A nanobody against a helical patch on an ACT domain

A surface that mixes charged and greasy side chains poses a chemical problem: a binder must cover the hydrocarbon while replacing the water stripped from the charges. The site here, on an ACT domain-containing protein from Alphaproteobacteria, was such a surface, with lysine, arginine and glutamate lying among leucines, alanines and a proline. All structures and outcomes below were computed, and none was tested experimentally.

Target sequence: MPDAPAGPKQDAERCVRAIFFVTAPADPSLVPRLVEPFAKLGLTPSRLHISREDGDGAEVSADLRIQDIPANTAHLLEKALRRIVGVRSVIALVE

Starting nanobody: EVQLVESGGGVVQPGGSLRLSCVASRINYRLWTMAWYRQTPGNQRDWLATIYGGGDTEYADSVKGRFTVSRDNAKNTVYLQMNSLRPEDTALYYCRDETFDYWGQGTLVTVSS

Modelled complex:
Amino acid sequence: MPDAPAGPKQDAERCVRAIFFVTAPADPSLVPRLVEPFAKLGLTPSRLHISREDGDGAEVSADLRIQDIPANTAHLLEKALRRIVGVRSVIALVE
Amino acid sequence: EVQLVESGGGVVQPGGSLRLSCVASRINYRLWTMAWYRQTPGNQRDWLATIYGGGDTEYADSVKGRFTVSRDNAKNTVYLQMNSLRPEDTALYYCRDETFDYWGQGTLVTVSS
């Protein structure tokens, strides 16, 4: 739970750790777009690891992690990642 | 929750110019990639322009050459400069954050003689 004072509308939020595994085409424009949702919310991921897969070189996989955020924020991030045109899959683990 | 607020709409004559602004109401929210749309009564919202996080821009054919989207990161504001306005540009203009699917309430532009 965040330490900030909570009004009645904010009491339902809980703090979580989130891990997002994303696959996407190896399009250079997609790499910055994977981090932009975090940047828009003023958040720095605790891990950002992006690999270009060695097969035909057509795909990247990303491991994006963040902790101590409200559960609603983790949900927003997951939805934002899935909305990125070209993203093939998003697997979100929220704990 | 983020609220986007457009401003700068008004009544202008054909051939005139207006500059629209879009700001976010939430501290620590950065606009980065943002888009402009417009809507006439009874129609879907039409995409007009996008400014990307890196500053690149993209325009619909109907406004290319007349409209310019820009961003001032220090003011956390996105602008739409509209030149050579025509009566068919009369519409409600919206900024949109496609990342989280947030829309503003719109600002009205009327182009009439």

Residues are numbered sequentially along each chain, not by an antibody convention. The binder's CDR1 loop lay against target Glu36, Ala39, Lys40 and Leu41, while CDR3 reached Pro37, Lys40, Leu41, Leu76, Ala80 and Arg83. Each design was built on, and compared with, the best so far, called the incumbent.

1. The predicted outcome for Thr99Glu, in CDR3, was a large loss. The threonine had rested against target Pro37 and Lys40 and hydrogen-bonded to the lysine. The variant could not be docked reliably. Glutamate might seem a natural partner for lysine, but it was perhaps too long or too costly to desolvate here.

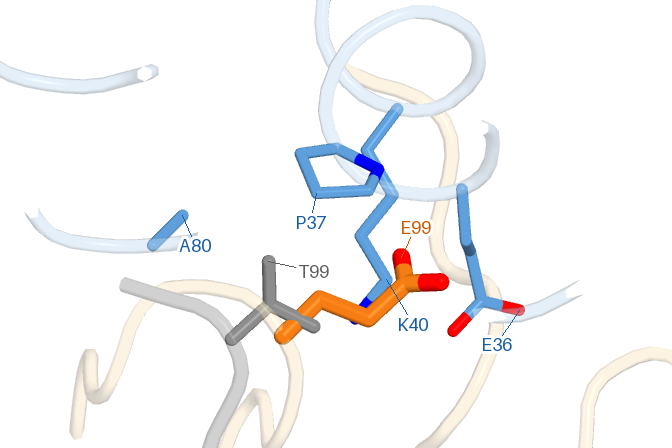
Thr99Glu laid onto the earlier pose near target Glu36, Pro37, Lys40 and Ala80, with the old side chain gray, the new one orange and target residues blue. Dashes in these pictures mark polar contacts in a single prediction; the text follows the consensus of the predictions, so the two can differ.

2. Arg96Tyr, in CDR3, produced tighter predicted binding. The arginine had held its positive charge close to target Arg83, whereas tyrosine formed a hydrogen bond with that residue. Trading repulsion for a neutral polar contact probably explained the gain. This design became the incumbent, and Tyr96 was carried forward.

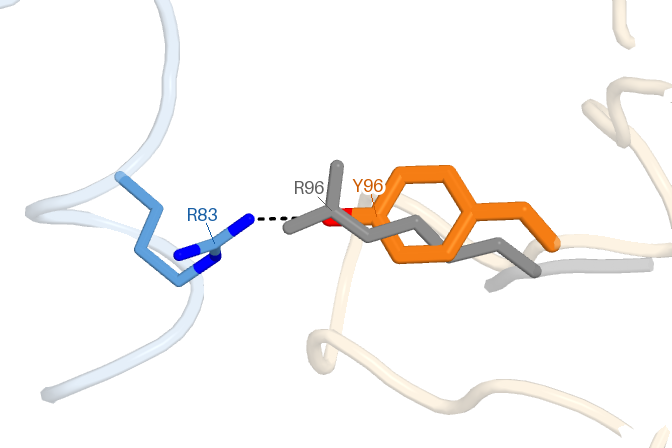
Arg96Tyr beside target Arg83.

3. With Arg30Asp, in CDR1, modelled binding suffered badly. The backbone hydrogen bond between this position and target Lys40 disappeared, and the loop seemed to slip. Binder Asn28 took over that bond, Ile27 met Lys40 and Arg26 bonded to target Thr73, while Tyr29 left Leu41 and Asp97 stopped nestling against Lys40. A side chain can evidently matter even where only its backbone makes the contact.

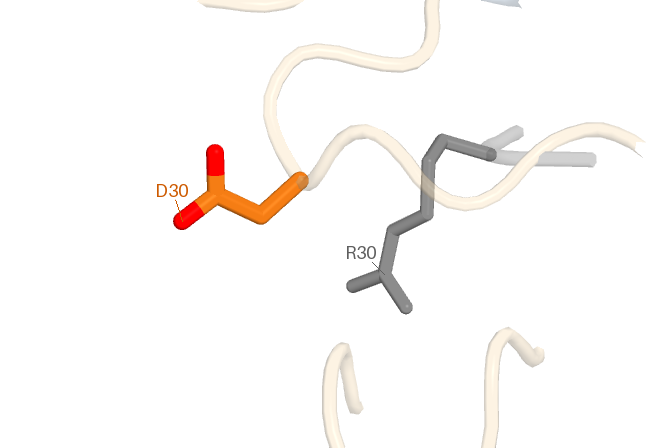
Arg30Asp, with the old binder laid onto the new pose and no target residue near enough to draw.

4. Asp97Asn, in CDR3, was computed to be a heavy loss. The aspartate had lain against target Lys40 in a salt bridge, and without it the binder's placement became uncertain. Asparagine is nearly the same shape but neutral, so the charge was probably what counted.

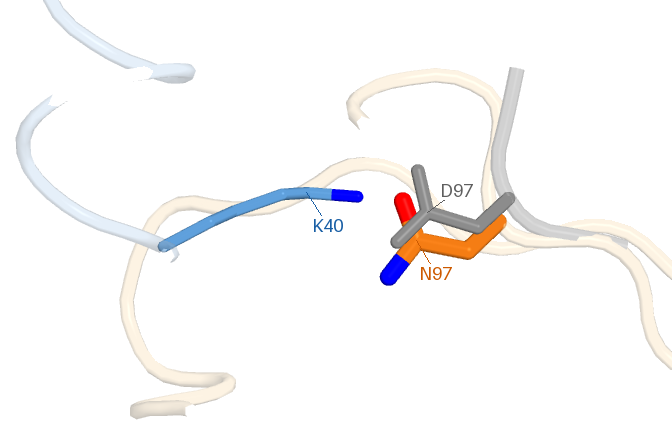
Asp97Asn laid onto the earlier pose beside target Lys40.

5. Thr33Asn with Phe100Val gave much looser predicted binding. In CDR1, Thr33 had hydrogen-bonded to target Glu36 and, through backbone, to Glu36 and Lys40. In CDR3, Phe100 had covered Pro37, Lys40, Leu41, Leu76 and Ala80. No dependable complex emerged, and the blame could not be divided between the replacements.

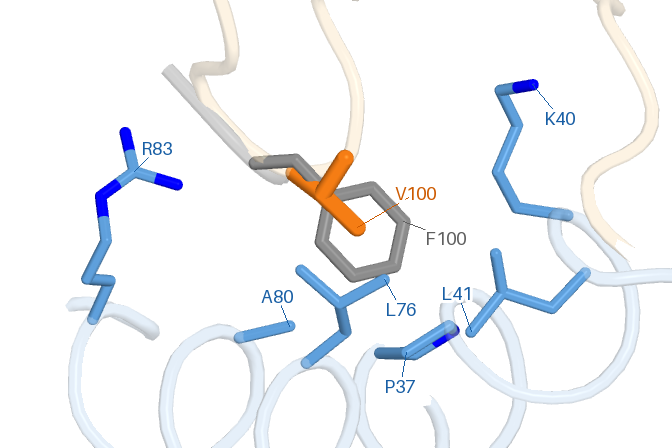
Phe100Val among target Pro37, Lys40, Leu41, Leu76, Ala80 and Arg83.

6. With Phe100Ile alone, predicted binding fell steeply. The variant found no clear seat on the target. Isoleucine kept the hydrophobic character, but a smaller, branched side chain probably could not span the patch from target Pro37 to Leu76 and Ala80 as the flat ring had.

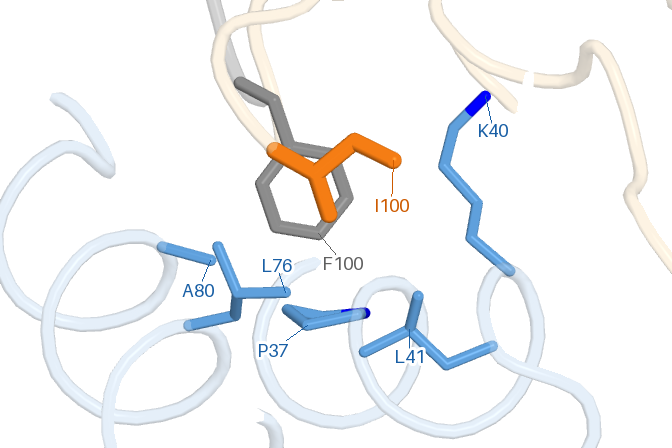
Phe100Ile among target Pro37, Lys40, Leu41, Leu76 and Ala80.

7. The modelled result of Asp101Ser, in CDR3, was a major loss. In the incumbent, the aspartate lay against target Arg83 and formed a salt bridge with it. Serine, shorter and uncharged, could not supply that pairing, which may be why the docking became unreliable.

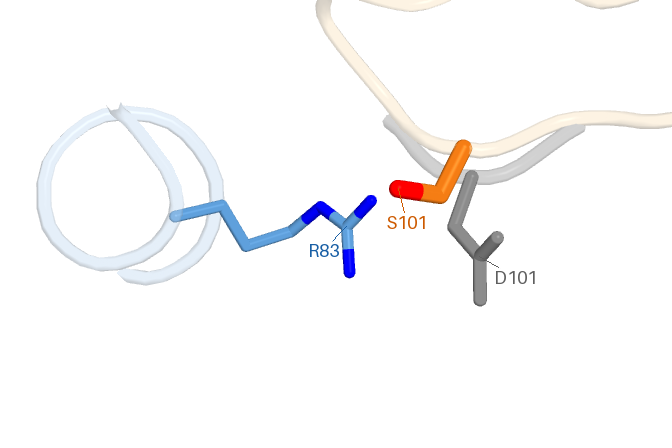
Asp101Ser laid onto the earlier pose beside target Arg83.

8. Thr33Ser with Tyr102Lys produced far weaker predicted binding. Serine kept the hydroxyl of Thr33, the partner of target Glu36, but dropped its methyl group. Lysine put a positive charge where CDR3's Tyr102 had only grazed target Leu76. The arrangement of the complex was left in doubt, and either replacement could have been responsible.

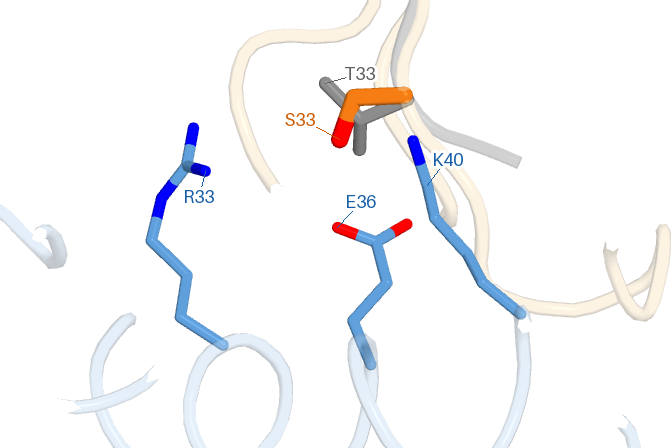
Thr33Ser laid onto the earlier pose near target Arg33, Glu36 and Lys40.

9. Under Thr33Ile with Phe100Asn, computed binding deteriorated sharply. The pair removed the hydroxyl facing target Glu36 and put a small polar amide on the greasy patch around Leu41 and Leu76. Both were plausible liabilities, but with no trustworthy structure their effects could not be separated.

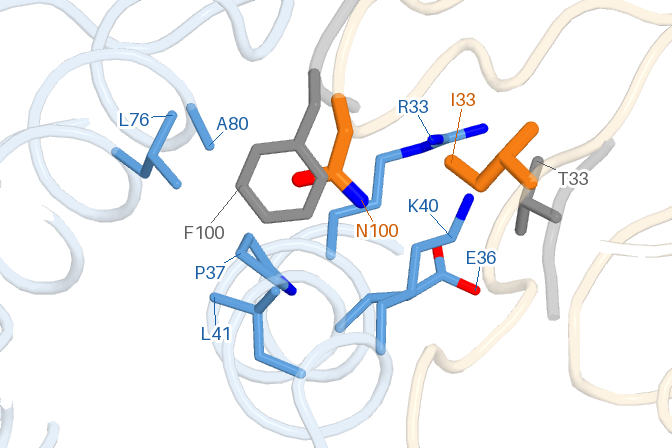
Phe100Asn and Thr33Ile laid onto the earlier pose near target Arg33, Glu36, Pro37, Lys40, Leu41, Leu76 and Ala80.

10. Leu31Ile with Thr33Phe, both in CDR1, came out as a large predicted loss. Each original residue had made a backbone hydrogen bond to target Lys40, and the variant had no convincing placement. Branching near the backbone at 31, or a bulky ring in place of the hydroxyl at 33, might have disturbed the loop.

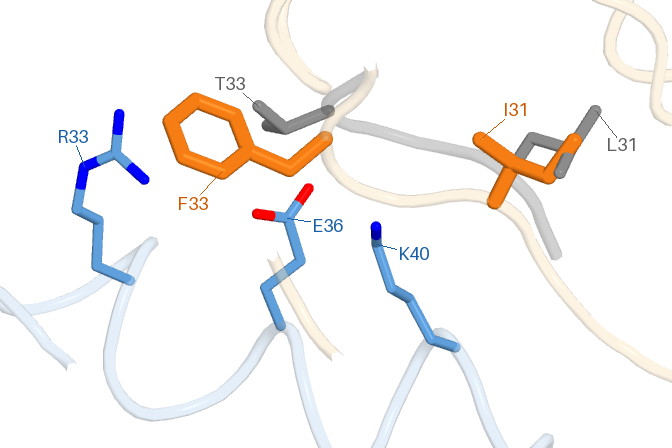
Thr33Phe and Leu31Ile laid onto the earlier pose near target Arg33, Glu36 and Lys40.

11. Arg30Leu with Leu31Val yielded much looser modelled binding. Leu30 kept the backbone bond to target Lys40 and added side-on contact with it, but Val31 merely brushed the lysine that Leu31 had hydrogen-bonded. Binder Tyr29 also came away from Leu41, and Asp97 no longer lay snugly against Lys40. The new contact apparently did not repay these losses.

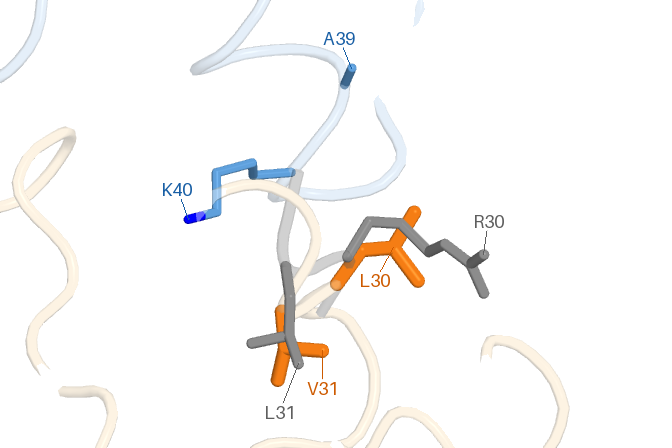
Arg30Leu and Leu31Val beside target Ala39 and Lys40.

12. With Asp101Glu, predicted binding suffered severely. The charge that had paired with target Arg83 was retained, yet the binder could not be positioned with any certainty. Taken with the serine result, this suggested that the position needed a carboxylate at aspartate's particular reach.

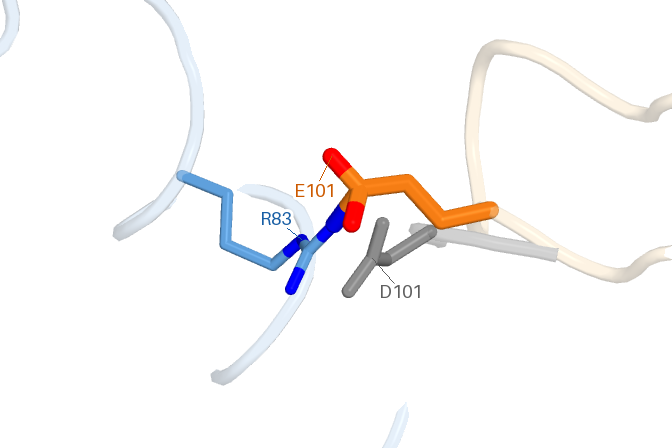
Asp101Glu beside target Arg83.

13. The predicted outcome for Glu98Asp, in CDR3, was a wash. Aspartate kept the glutamate's backbone hydrogen bond to target Arg83 and added a salt bridge to it. The contacts did not explain why this brought no clear benefit, though exposed salt bridges often barely repay the water they displace. The incumbent kept Glu98.

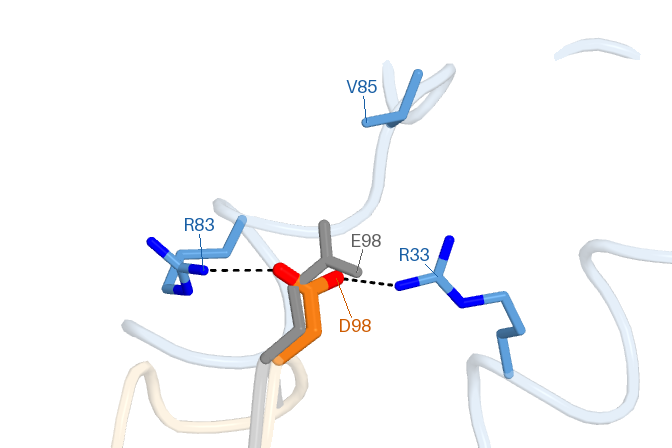
Glu98Asp near target Arg33, Arg83 and Val85.

14. Arg26Leu, in CDR1, produced far looser computed binding. The arginine had only skimmed target Leu41, and leucine made no lasting contact. So small a change at the interface did not account for so large an effect.

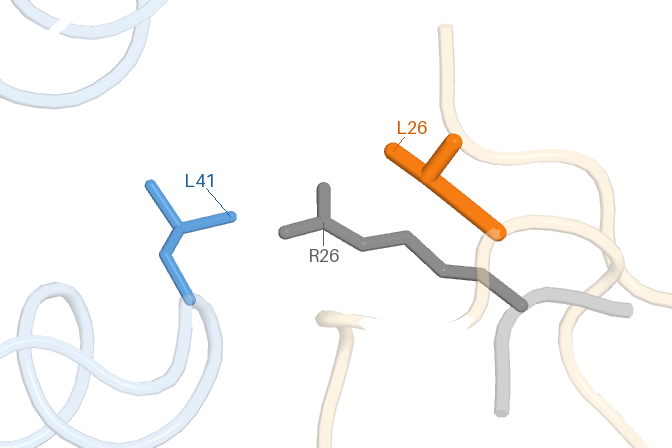
Arg26Leu near target Leu41.

15. With Thr33Ile by itself, predicted binding dropped a long way. No credible docking remained. Isoleucine branches as threonine does but has no hydroxyl to offer target Glu36, so the lost hydrogen bond was a likely cause, perhaps along with added bulk. This replacement could have accounted for the ninth design's loss unaided.

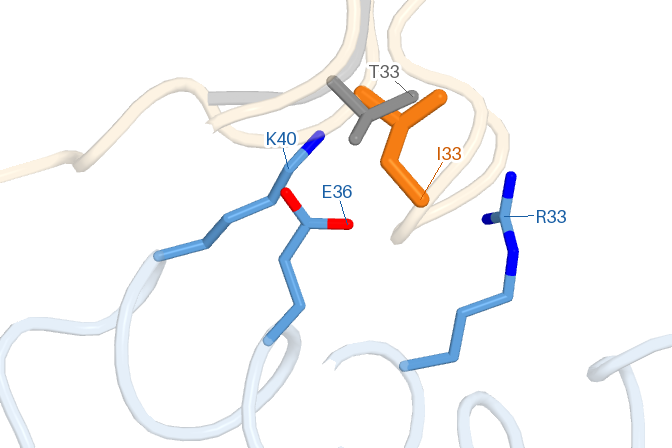
Thr33Ile laid onto the earlier pose near target Arg33, Glu36 and Lys40.

16. Glu98Ile was modelled as a large loss. The glutamate had engaged target Arg83 through a backbone hydrogen bond, and with isoleucine the binding mode was unresolved. Since aspartate had been tolerated, the position may have needed an acid near Arg83, or the branched hydrophobe may have strained the loop.

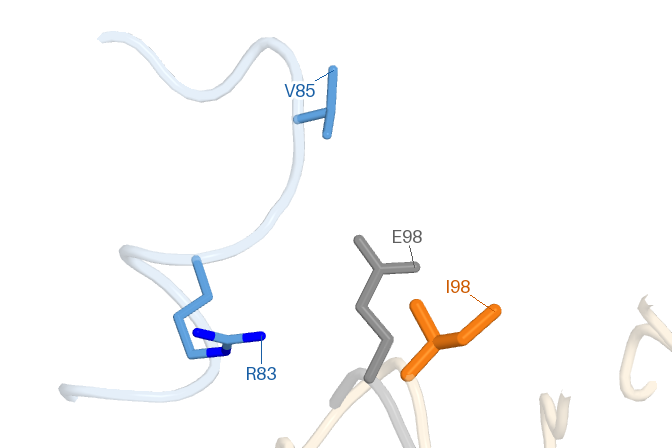
Glu98Ile laid onto the earlier pose near target Arg83 and Val85.

17. Arg30Lys with Trp32Leu, both in CDR1, gave tighter predicted binding. Lysine preserved the positive charge and the backbone bond to target Lys40, while leucine lay against Glu36, Ala39 and Lys40 as tryptophan had. The unchanged contacts did not explain the gain, and neither replacement could be credited alone. Both were carried forward in the new incumbent.

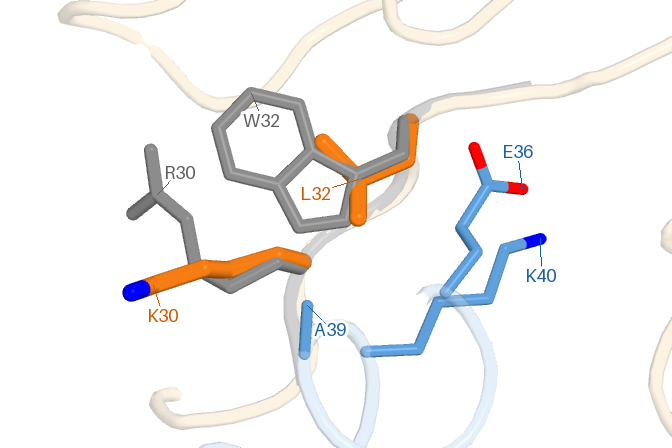
Trp32Leu and Arg30Lys beside target Glu36, Ala39 and Lys40.

18. With Lys30Glu and Leu31Asn, computed binding worsened greatly. Both positions lost their backbone bonds to target Lys40. Binder Ile27 and Asn28 engaged the lysine instead, and Tyr29 left Leu41. This echoed the slip seen with Arg30Asp, suggesting that an acid at 30 displaced the loop, although Asn31 may have contributed.

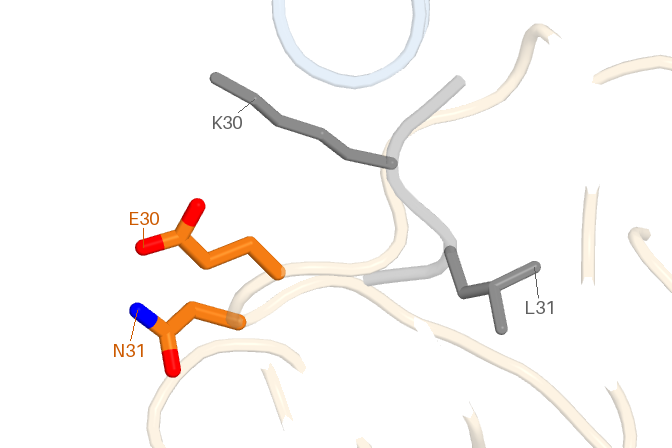
Lys30Glu and Leu31Asn, with the old binder laid onto the new pose and no target residue near enough to draw.

The best design overall was the seventeenth, carrying Arg30Lys, Trp32Leu and Arg96Tyr. It was predicted to bind far better than the starting nanobody, with a confidently modelled interface.

Final sequence: EVQLVESGGGVVQPGGSLRLSCVASRINYKLLTMAWYRQTPGNQRDWLATIYGGGDTEYADSVKGRFTVSRDNAKNTVYLQMNSLRPEDTALYYCYDETFDYWGQGTLVTVSS

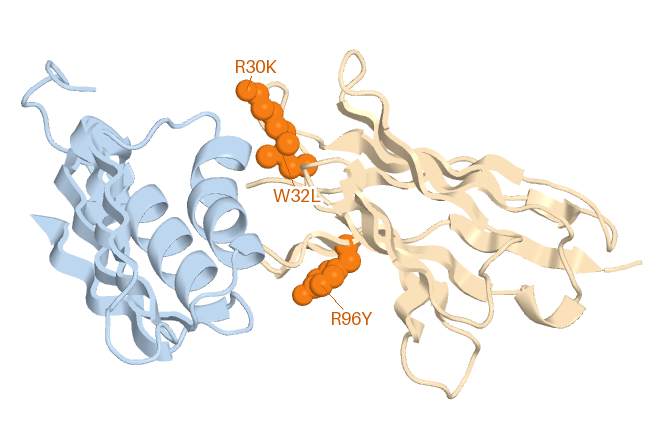
The whole final complex, with the target pale blue, the binder pale orange and the side chains that differ from the start as orange spheres.

The predictions favored a binder that surrounded target Lys40, using backbone bonds from positions 30, 31 and 33, the charge of Asp97 and the compact, polar Thr99. They favored threonine at 33 for target Glu36, and the ring of Phe100 over Pro37, Leu41, Leu76 and Ala80. Around target Arg83 they preferred neutral tyrosine at 96, either acid at 98 and specifically aspartate at 101. CDR1 fared best with Arg26, Tyr29 and Leu31 retained and with Lys30 and Leu32 together. The things to avoid were a positive charge at 96, an acid at 30 or 99, loss of charge at 97, 98 or 101, isoleucine at 33 and a smaller side chain at 100.